Q: What are the sequences?

A: The target is curlin, from Enterobacteriaceae: MNLFKVAALAAVVISGSAMAGHYPQHSQGNESLSIYQEGVNNVALADQGSSPDASIDIKSFGYNNYVKANQSGASDSDTFVVQSQGGKNTAITTQTADNSTIAVTQVGWGNYANAYQH

The starting binder is a nanobody: DVQLVESGGGLVQPGGSLRLSCAYSGSDTDLNNVDWYRQAPGKERELVAGINILEVLPADSTNYADSVKGRFTISRDSAKNTVYLQMNSLKPEDTAVYYCNADRHTDYGAYEYWGQGTQVTVSS

In silico complex, binder last:
Amino acid sequence: MNLFKVAALAAVVISGSAMAGHYPQHSQGNESLSIYQEGVNNVALADQGSSPDASIDIKSFGYNNYVKANQSGASDSDTFVVQSQGGKNTAITTQTADNSTIAVTQVGWGNYANAYQH
Amino acid sequence: DVQLVESGGGLVQPGGSLRLSCAYSGSDTDLNNVDWYRQAPGKERELVAGINILEVLPADSTNYADSVKGRFTISRDSAKNTVYLQMNSLKPEDTAVYYCNADRHTDYGAYEYWGQGTQVTVSS
Repeated sequence: MNLFKVAALAAVVISGSAMAGHYPQHSQGNESLSIYQEGVNNVALADQGSSPDASIDIKSFGYNNYVKANQSGASDSDTFVVQSQGGKNTAITTQTADNSTIAVTQVGWGNYANAYQH
Repeated sequence: DVQLVESGGGLVQPGGSLRLSCAYSGSDTDLNNVDWYRQAPGKERELVAGINILEVLPADSTNYADSVKGRFTISRDSAKNTVYLQMNSLKPEDTAVYYCNADRHTDYGAYEYWGQGTQVTVSS
């Protein structure tokens, strides 16, 4: 799916590139927020906060999966969540560490993960 | 905790209508999703319709099994903590026990709740 439909609109606005006329000093990199969902009633809540050069990438396939991903002050950090081959999976991630990676992979039904990286 | 109570089942003629209710109550009624399932004798429980009622979302989102699209409508009344299944143009194949199911996802866990079921019988 096209990242610019959902994540790019939010991430491009938040992470504005260093163009001379629009306050480049408040953003030296690009934030990226990508959500792809296939199936039915999947919910993804993502909040990137002020996290320069950070990324959140959520891929949710199935039924009634849930993701709540938060990055707050997480410079150059990445969060990856993949939910597949089932449904009712729950992934909660909170990332405040710099230069770090959270990766959550859930396969099947009713799995629960809560990842905190600081 | 959350309790789900179904009501509104009964006996109806083919082509008739029924409205099922799923009332939810308890200490934590911030639900993510409420589904209706049904189970006919000798068959597996199947999803009929679902509604995502998570408050942070801009609007409720509904989904239906292909076999009921255009005939059934799922809705909710948040003031009454109730989800409805309006069933129109009923067929004998819709005969089943209908169950309400709800999910609640929190920072501390994921919870699933089931009602006791209500019988719907469509007699030819």

Numbering is sequential along each chain. Every structure and binding outcome here is a computer prediction, not a measurement.

Q: Where is the site?

A: It spans target strands carrying V43, L45, Y66, K68, T90, I92, Y112 and N114, and loops carrying Y63, N64 and K88. All three binder CDRs reach it, with help from the framework.

Q: The first step is D103G, in CDR3, where the aspartate hydrogen-bonds to target N64. True or false: predicted binding is weaker than the parent sequence's.

A: False; it is roughly equal. Glycine makes no steady contact, but binder N32 picks up a bond to N64, perhaps compensating. The parent sequence stays.

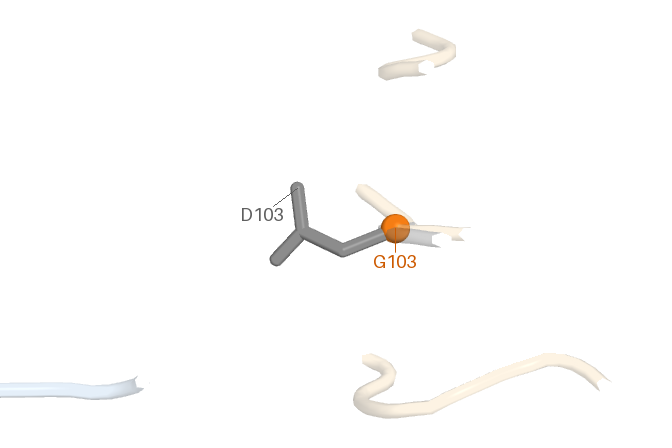
D103G, with no target residue near enough to draw; close-ups show old side chains gray, new ones orange and target residues blue. These views use one predicted model apiece and draw its polar contacts as dashes; the discussion ignores those that don't recur across predictions.

Q: CDR3's D107 salt-bridges target K68 and makes backbone hydrogen bonds to Y112 and N114. With D107M, is binding stronger or weaker?

A: Neither; it is predicted to be about equal. Methionine keeps the backbone bonds, so the lost salt bridge seems dispensable. D107 stays.

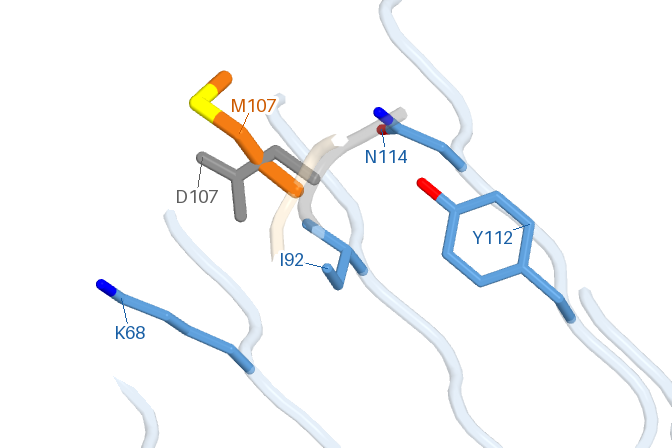
D107M with target K68, I92, Y112 and N114.

Q: A110, in CDR3, grazes target T90 and Y112. Is A110G likely to hurt?

A: No, the modelled interaction stays about the same. Binder G109 loses its bond to Y112, while gains near target N41, V43 and Y63 may offset that. A110 stays.

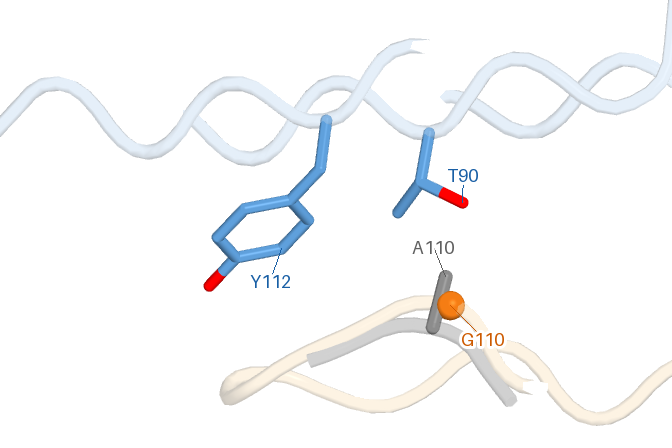
A110G with target T90 and Y112.

Q: CDR1's D35 rests against target Y63 and hydrogen-bonds to it. How does D35M compare with the parent sequence?

A: It is predicted to underperform badly, with no reliable pose, and is dropped. Methionine is longer and lacks the carboxylate that suits a tyrosine hydroxyl, which may explain the loss.

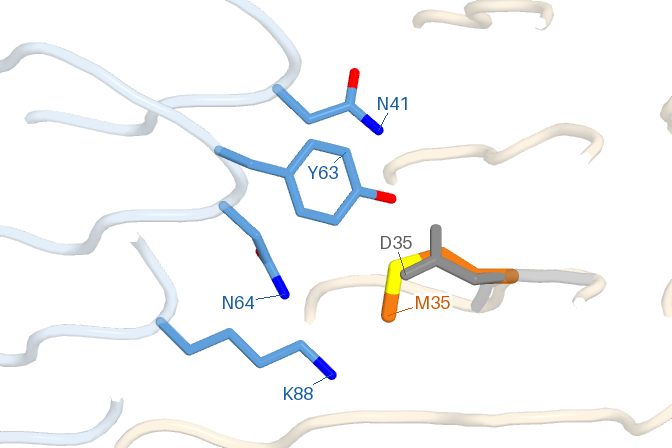
D35M, laid onto the earlier pose, with target N41, Y63, N64 and K88.

Q: D35N/G50N/D107P alters the partners of target Y63 and K68, plus a CDR2 glycine skimming target N41 and Y63. Does it gain or lose affinity?

A: It loses much of its predicted affinity, finds no convincing placement and is discarded. Lost charge, crowding at position 50 or proline's constrained backbone could each contribute.

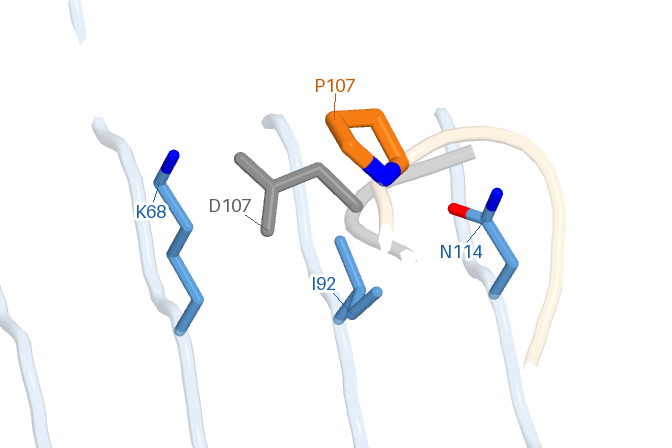
D107P with target K68, I92 and N114.

Q: CDR2's L54 brushes target V43, L45 and Y66. Does L54R make the binder stickier?

A: No, binding is likely unchanged. Arginine lies against Y66 without computed benefit, suggesting a tolerant position. L54 stays.

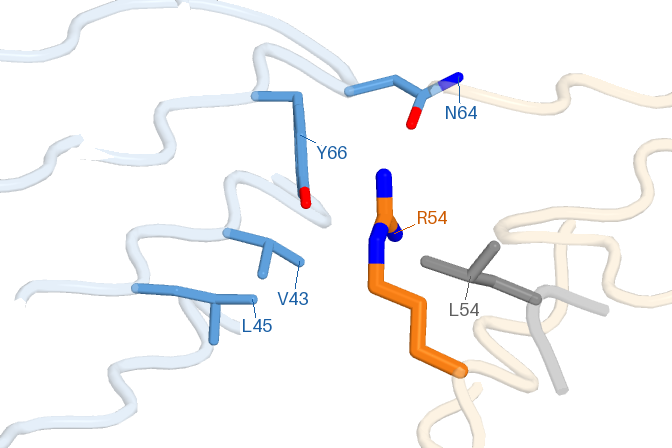
L54R with target V43, L45, N64 and Y66.

Q: Next is N33G/D35R/Y108F. CDR1's N33 bonds to target N41 and contacts N64, D35 holds Y63, and CDR3's Y108 grazes Y112. True or false: predicted binding weakens.

A: True, greatly, and no dependable pose emerges. Removing N33's amide and putting a positive charge near target K88 are plausible causes, though neither is isolated. The parent sequence stands.

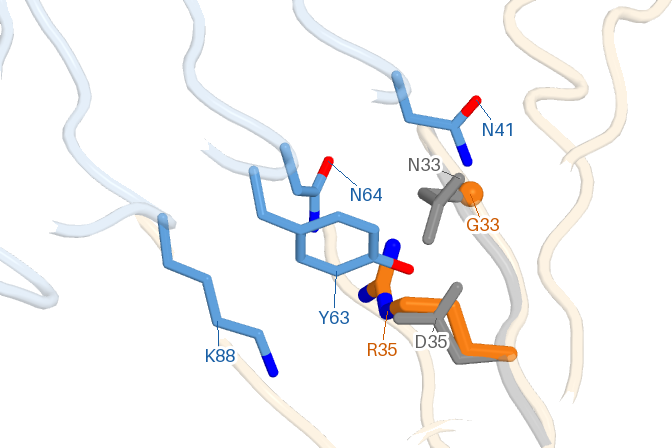
D35R and N33G, laid onto the earlier pose, with target N41, Y63, N64 and K88.

Q: CDR3's G109 makes a backbone hydrogen bond to target Y112. Stronger or weaker with G109N?

A: Stronger, by prediction, and it becomes the parent sequence. Asparagine only skims target I92 and Y112, and binder D107 loses its backbone bonds. However, binder N33, Y37 and S61 gain hydrogen bonds to target Y63, K88 and N41, respectively, so the benefit may come from a shifted fit.

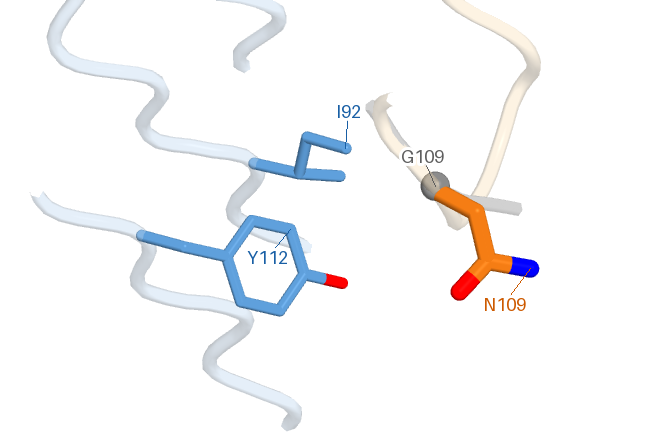
G109N with target I92 and Y112, the old binder laid onto the new pose.

Q: N33 now bonds to target N41 and Y63, CDR3's H105 leans on Y66 and bonds to T90, and D107 pairs with K68. Would N33A/H105F/D107E hurt?

A: Yes, it likely hurts severely, leaving the pose uncertain. Alanine and phenylalanine cannot make those side-chain hydrogen bonds, a possible cause. None is kept.

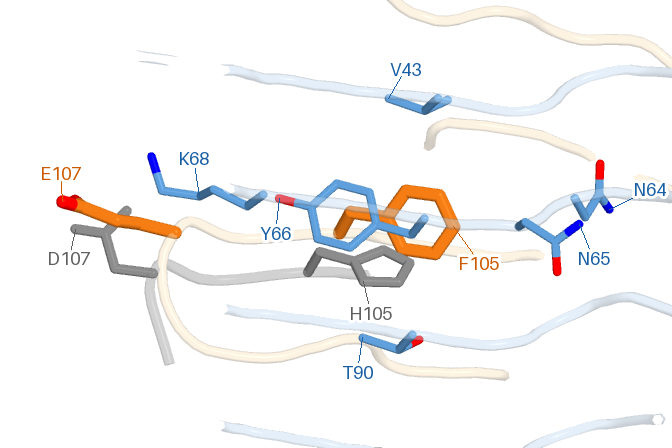
H105F and D107E with target residues including Y66, K68 and T90.

Q: CDR2's L57 sits against target V12 and I14, H105 against Y66 and T90, and CDR3's E112 salt-bridges K88. Evaluate L57Y/H105M/E112D.

A: It probably falls far below the parent sequence, with no credible pose, and is dropped. Tyrosine's bulk, methionine's nonpolar tip or aspartate's shorter reach might be responsible.

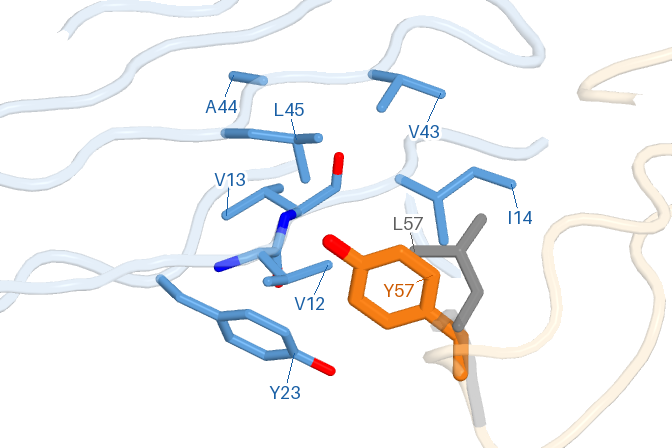
L57Y, laid onto the earlier pose, with target residues including V12, I14 and V43.

Q: L54P/H105Y/N109G changes light contacts with target V43, I92 and Y112, along with the histidine bonded to T90. Is affinity gained or lost?

A: Predicted affinity drops sharply, and the placement is unreliable. Proline may distort CDR2, or tyrosine may fit poorly at 105; this step cannot separate the mutations. The parent sequence stays.

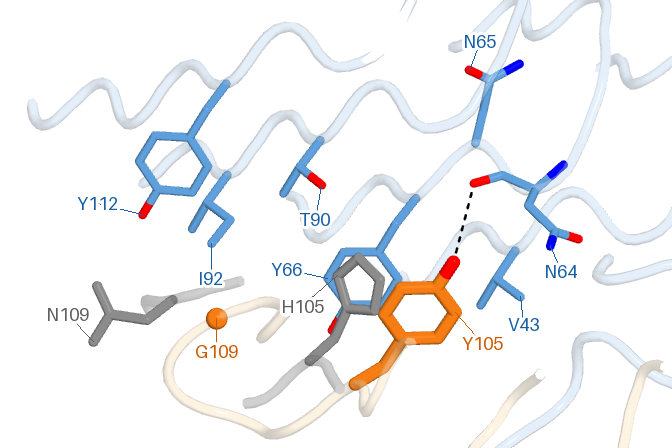
H105Y and N109G with target residues including Y66, T90 and Y112.

Q: CDR2's A59 has no steady target contact. Is A59V stickier?

A: No, likely unchanged. Valine makes no lasting contact either, so its extra bulk apparently goes unused. A59 stays.

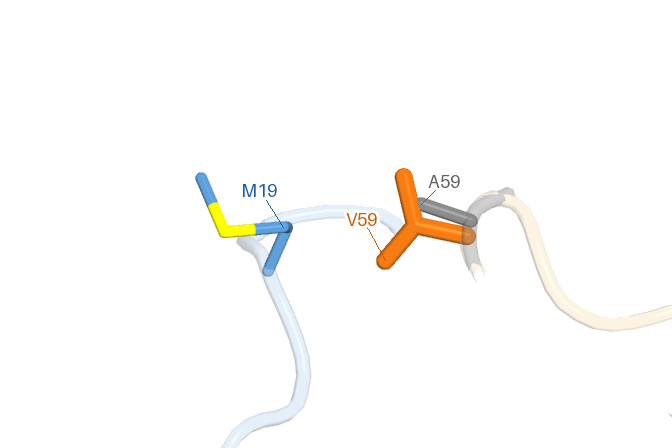
A59V with target M19.

Q: H105R replaces the histidine lying on target Y66 and T90 and bonded to T90. True or false: predicted binding is looser.

A: False; it is predicted to be tighter, and this becomes the parent sequence. Arginine keeps the Y66 packing and T90 bond and adds bonds to target N64, including its backbone. Binder D103 gains a salt bridge to target K88, while binder Y37 lets go of that lysine. A long side chain rich in hydrogen-bond donors seems to suit this polar patch.

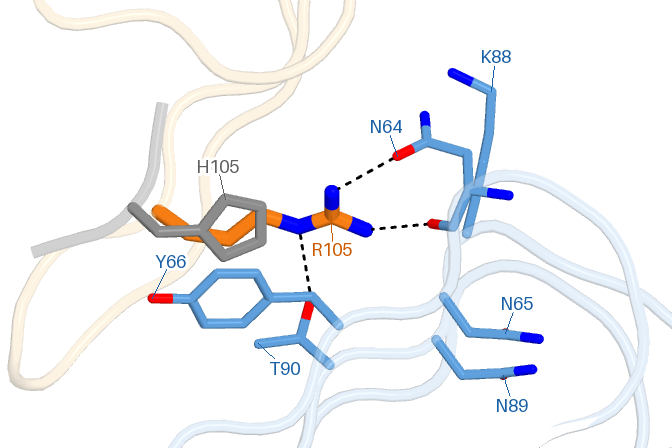
H105R with target residues including N64, Y66, K88 and T90.

Q: CDR3's N101 hydrogen-bonds to target K88. Stronger or weaker with N101D?

A: Neither; the prediction is about equal. A salt bridge forms, but K88 already has acidic partners, so another may add little. N101 stays.

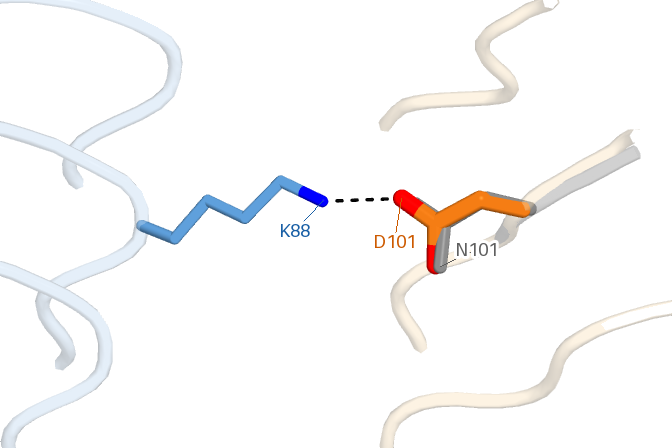
N101D with target K88.

Q: CDR3's T106 just brushes target I92. Is T106G likely to hurt?

A: Yes, predicted binding weakens, so T106 stays. Glycine brushes I92 too, leaving the loss unexplained by contacts; it may make the loop too flexible.

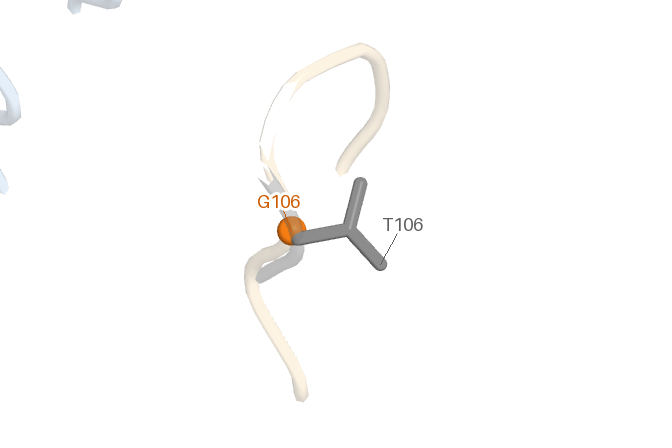
T106G, with no target residue near enough to draw.

Q: CDR2's P58 rests on target M19, T106 grazes I92, and Y108's backbone now bonds to Y112 and N114. How does P58A/T106V/Y108F compare?

A: It is predicted to underperform by a wide margin and is dropped. Phenylalanine keeps the backbone bonds, but alanine and valine make no steady contact, and binder D107 loses target K68. Altered loop shapes could be responsible.

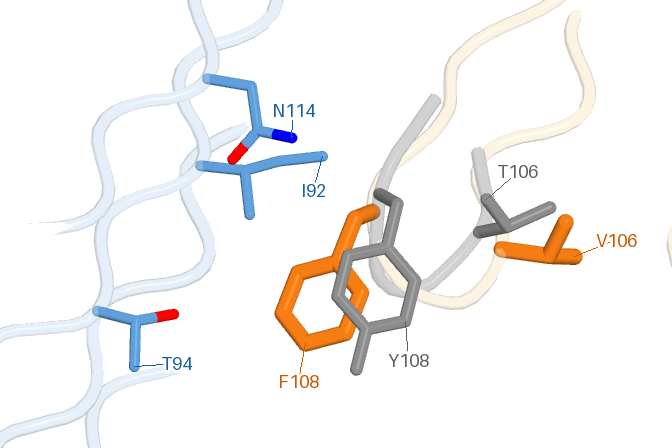
Y108F and T106V with target I92, T94 and N114.

Q: Y108I changes that same residue bonded to target Y112 and N114. Does affinity rise or fall?

A: Neither; computed affinity is about unchanged. Isoleucine keeps the backbone bonds, suggesting the ring is unnecessary. Y108 stays.

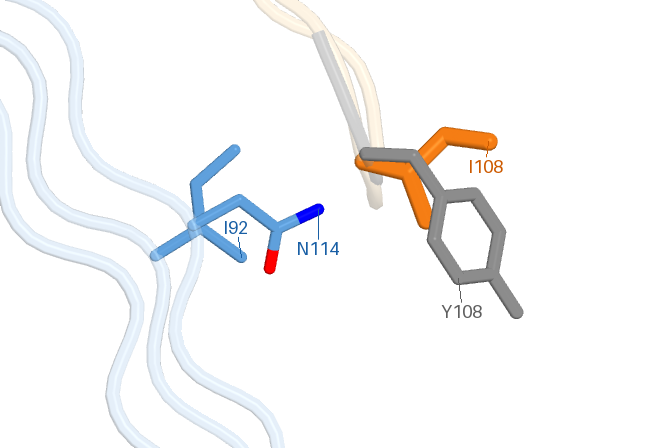
Y108I with target I92 and N114.

Q: CDR1's N32 skims target Y66, Y108 bonds to Y112 and N114, and N109 now bonds to Y112. Is N32D/Y108Q/N109G stickier?

A: Yes, likely stickier, and it is carried forward. D32 and Q108 touch the target only lightly, while the backbones of G109 and T106 bond to target Y112. Binder D103 and R105 add packing on target K88 and T90, though the D107 and E112 salt bridges and A110's packing on T90 are lost. CDR3 may settle differently, but no single mutation can be credited.

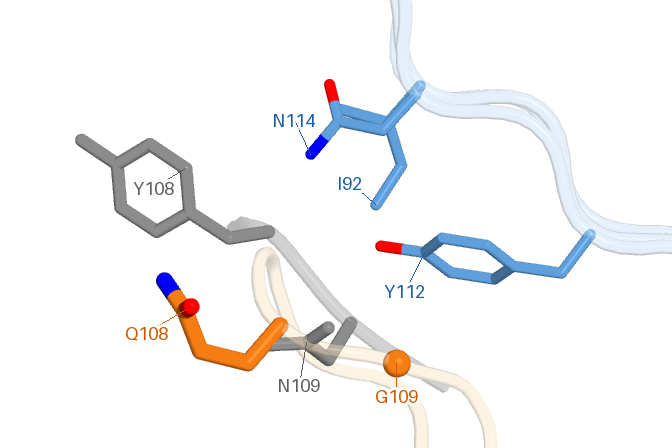
Y108Q and N109G with target I92, Y112 and N114.

Q: Which design is best overall?

A: That last one, predicted to bind far better than the start, with a confident interface. It carries N32D/H105R/Y108Q, with position 109 back to glycine: DVQLVESGGGLVQPGGSLRLSCAYSGSDTDLDNVDWYRQAPGKERELVAGINILEVLPADSTNYADSVKGRFTISRDSAKNTVYLQMNSLKPEDTAVYYCNADRRTDQGAYEYWGQGTQVTVSS

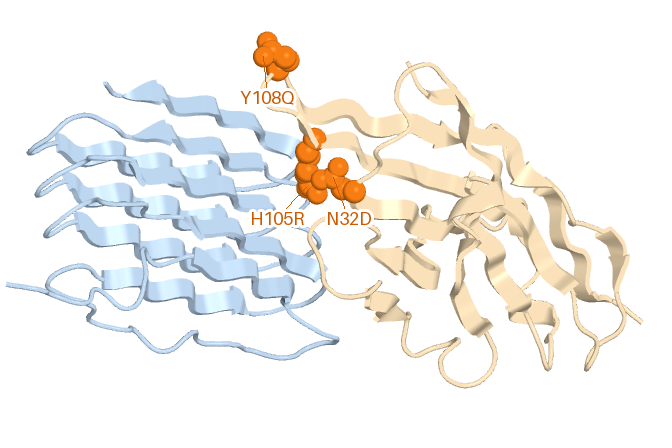
The final complex, target pale blue and binder pale orange, with side chains that differ from the start as orange spheres.

Q: What does this target want from a binder?

A: The predictions favor a largely polar interface. Binder D35 holds target Y63 and K88, N33 and N52 bond to N41, and N101 and D103 also engage K88. Arginine at 105 spans target N64, Y66 and T90. The CDR3 backbone at 106, 107 and 109 bonds to target Y112, with 107 also reaching N114, while binder L47, L54 and V56 supply nonpolar packing.

Binder positions 54, 59, 107 and 108 each tolerate a substitution, and pairing with target K68 appears optional. The predictions argue against methionine at 35 and glycine at 106. Other replacements of D35 or N33, and phenylalanine, methionine or tyrosine at 105, also look risky, though they appear only alongside other mutations.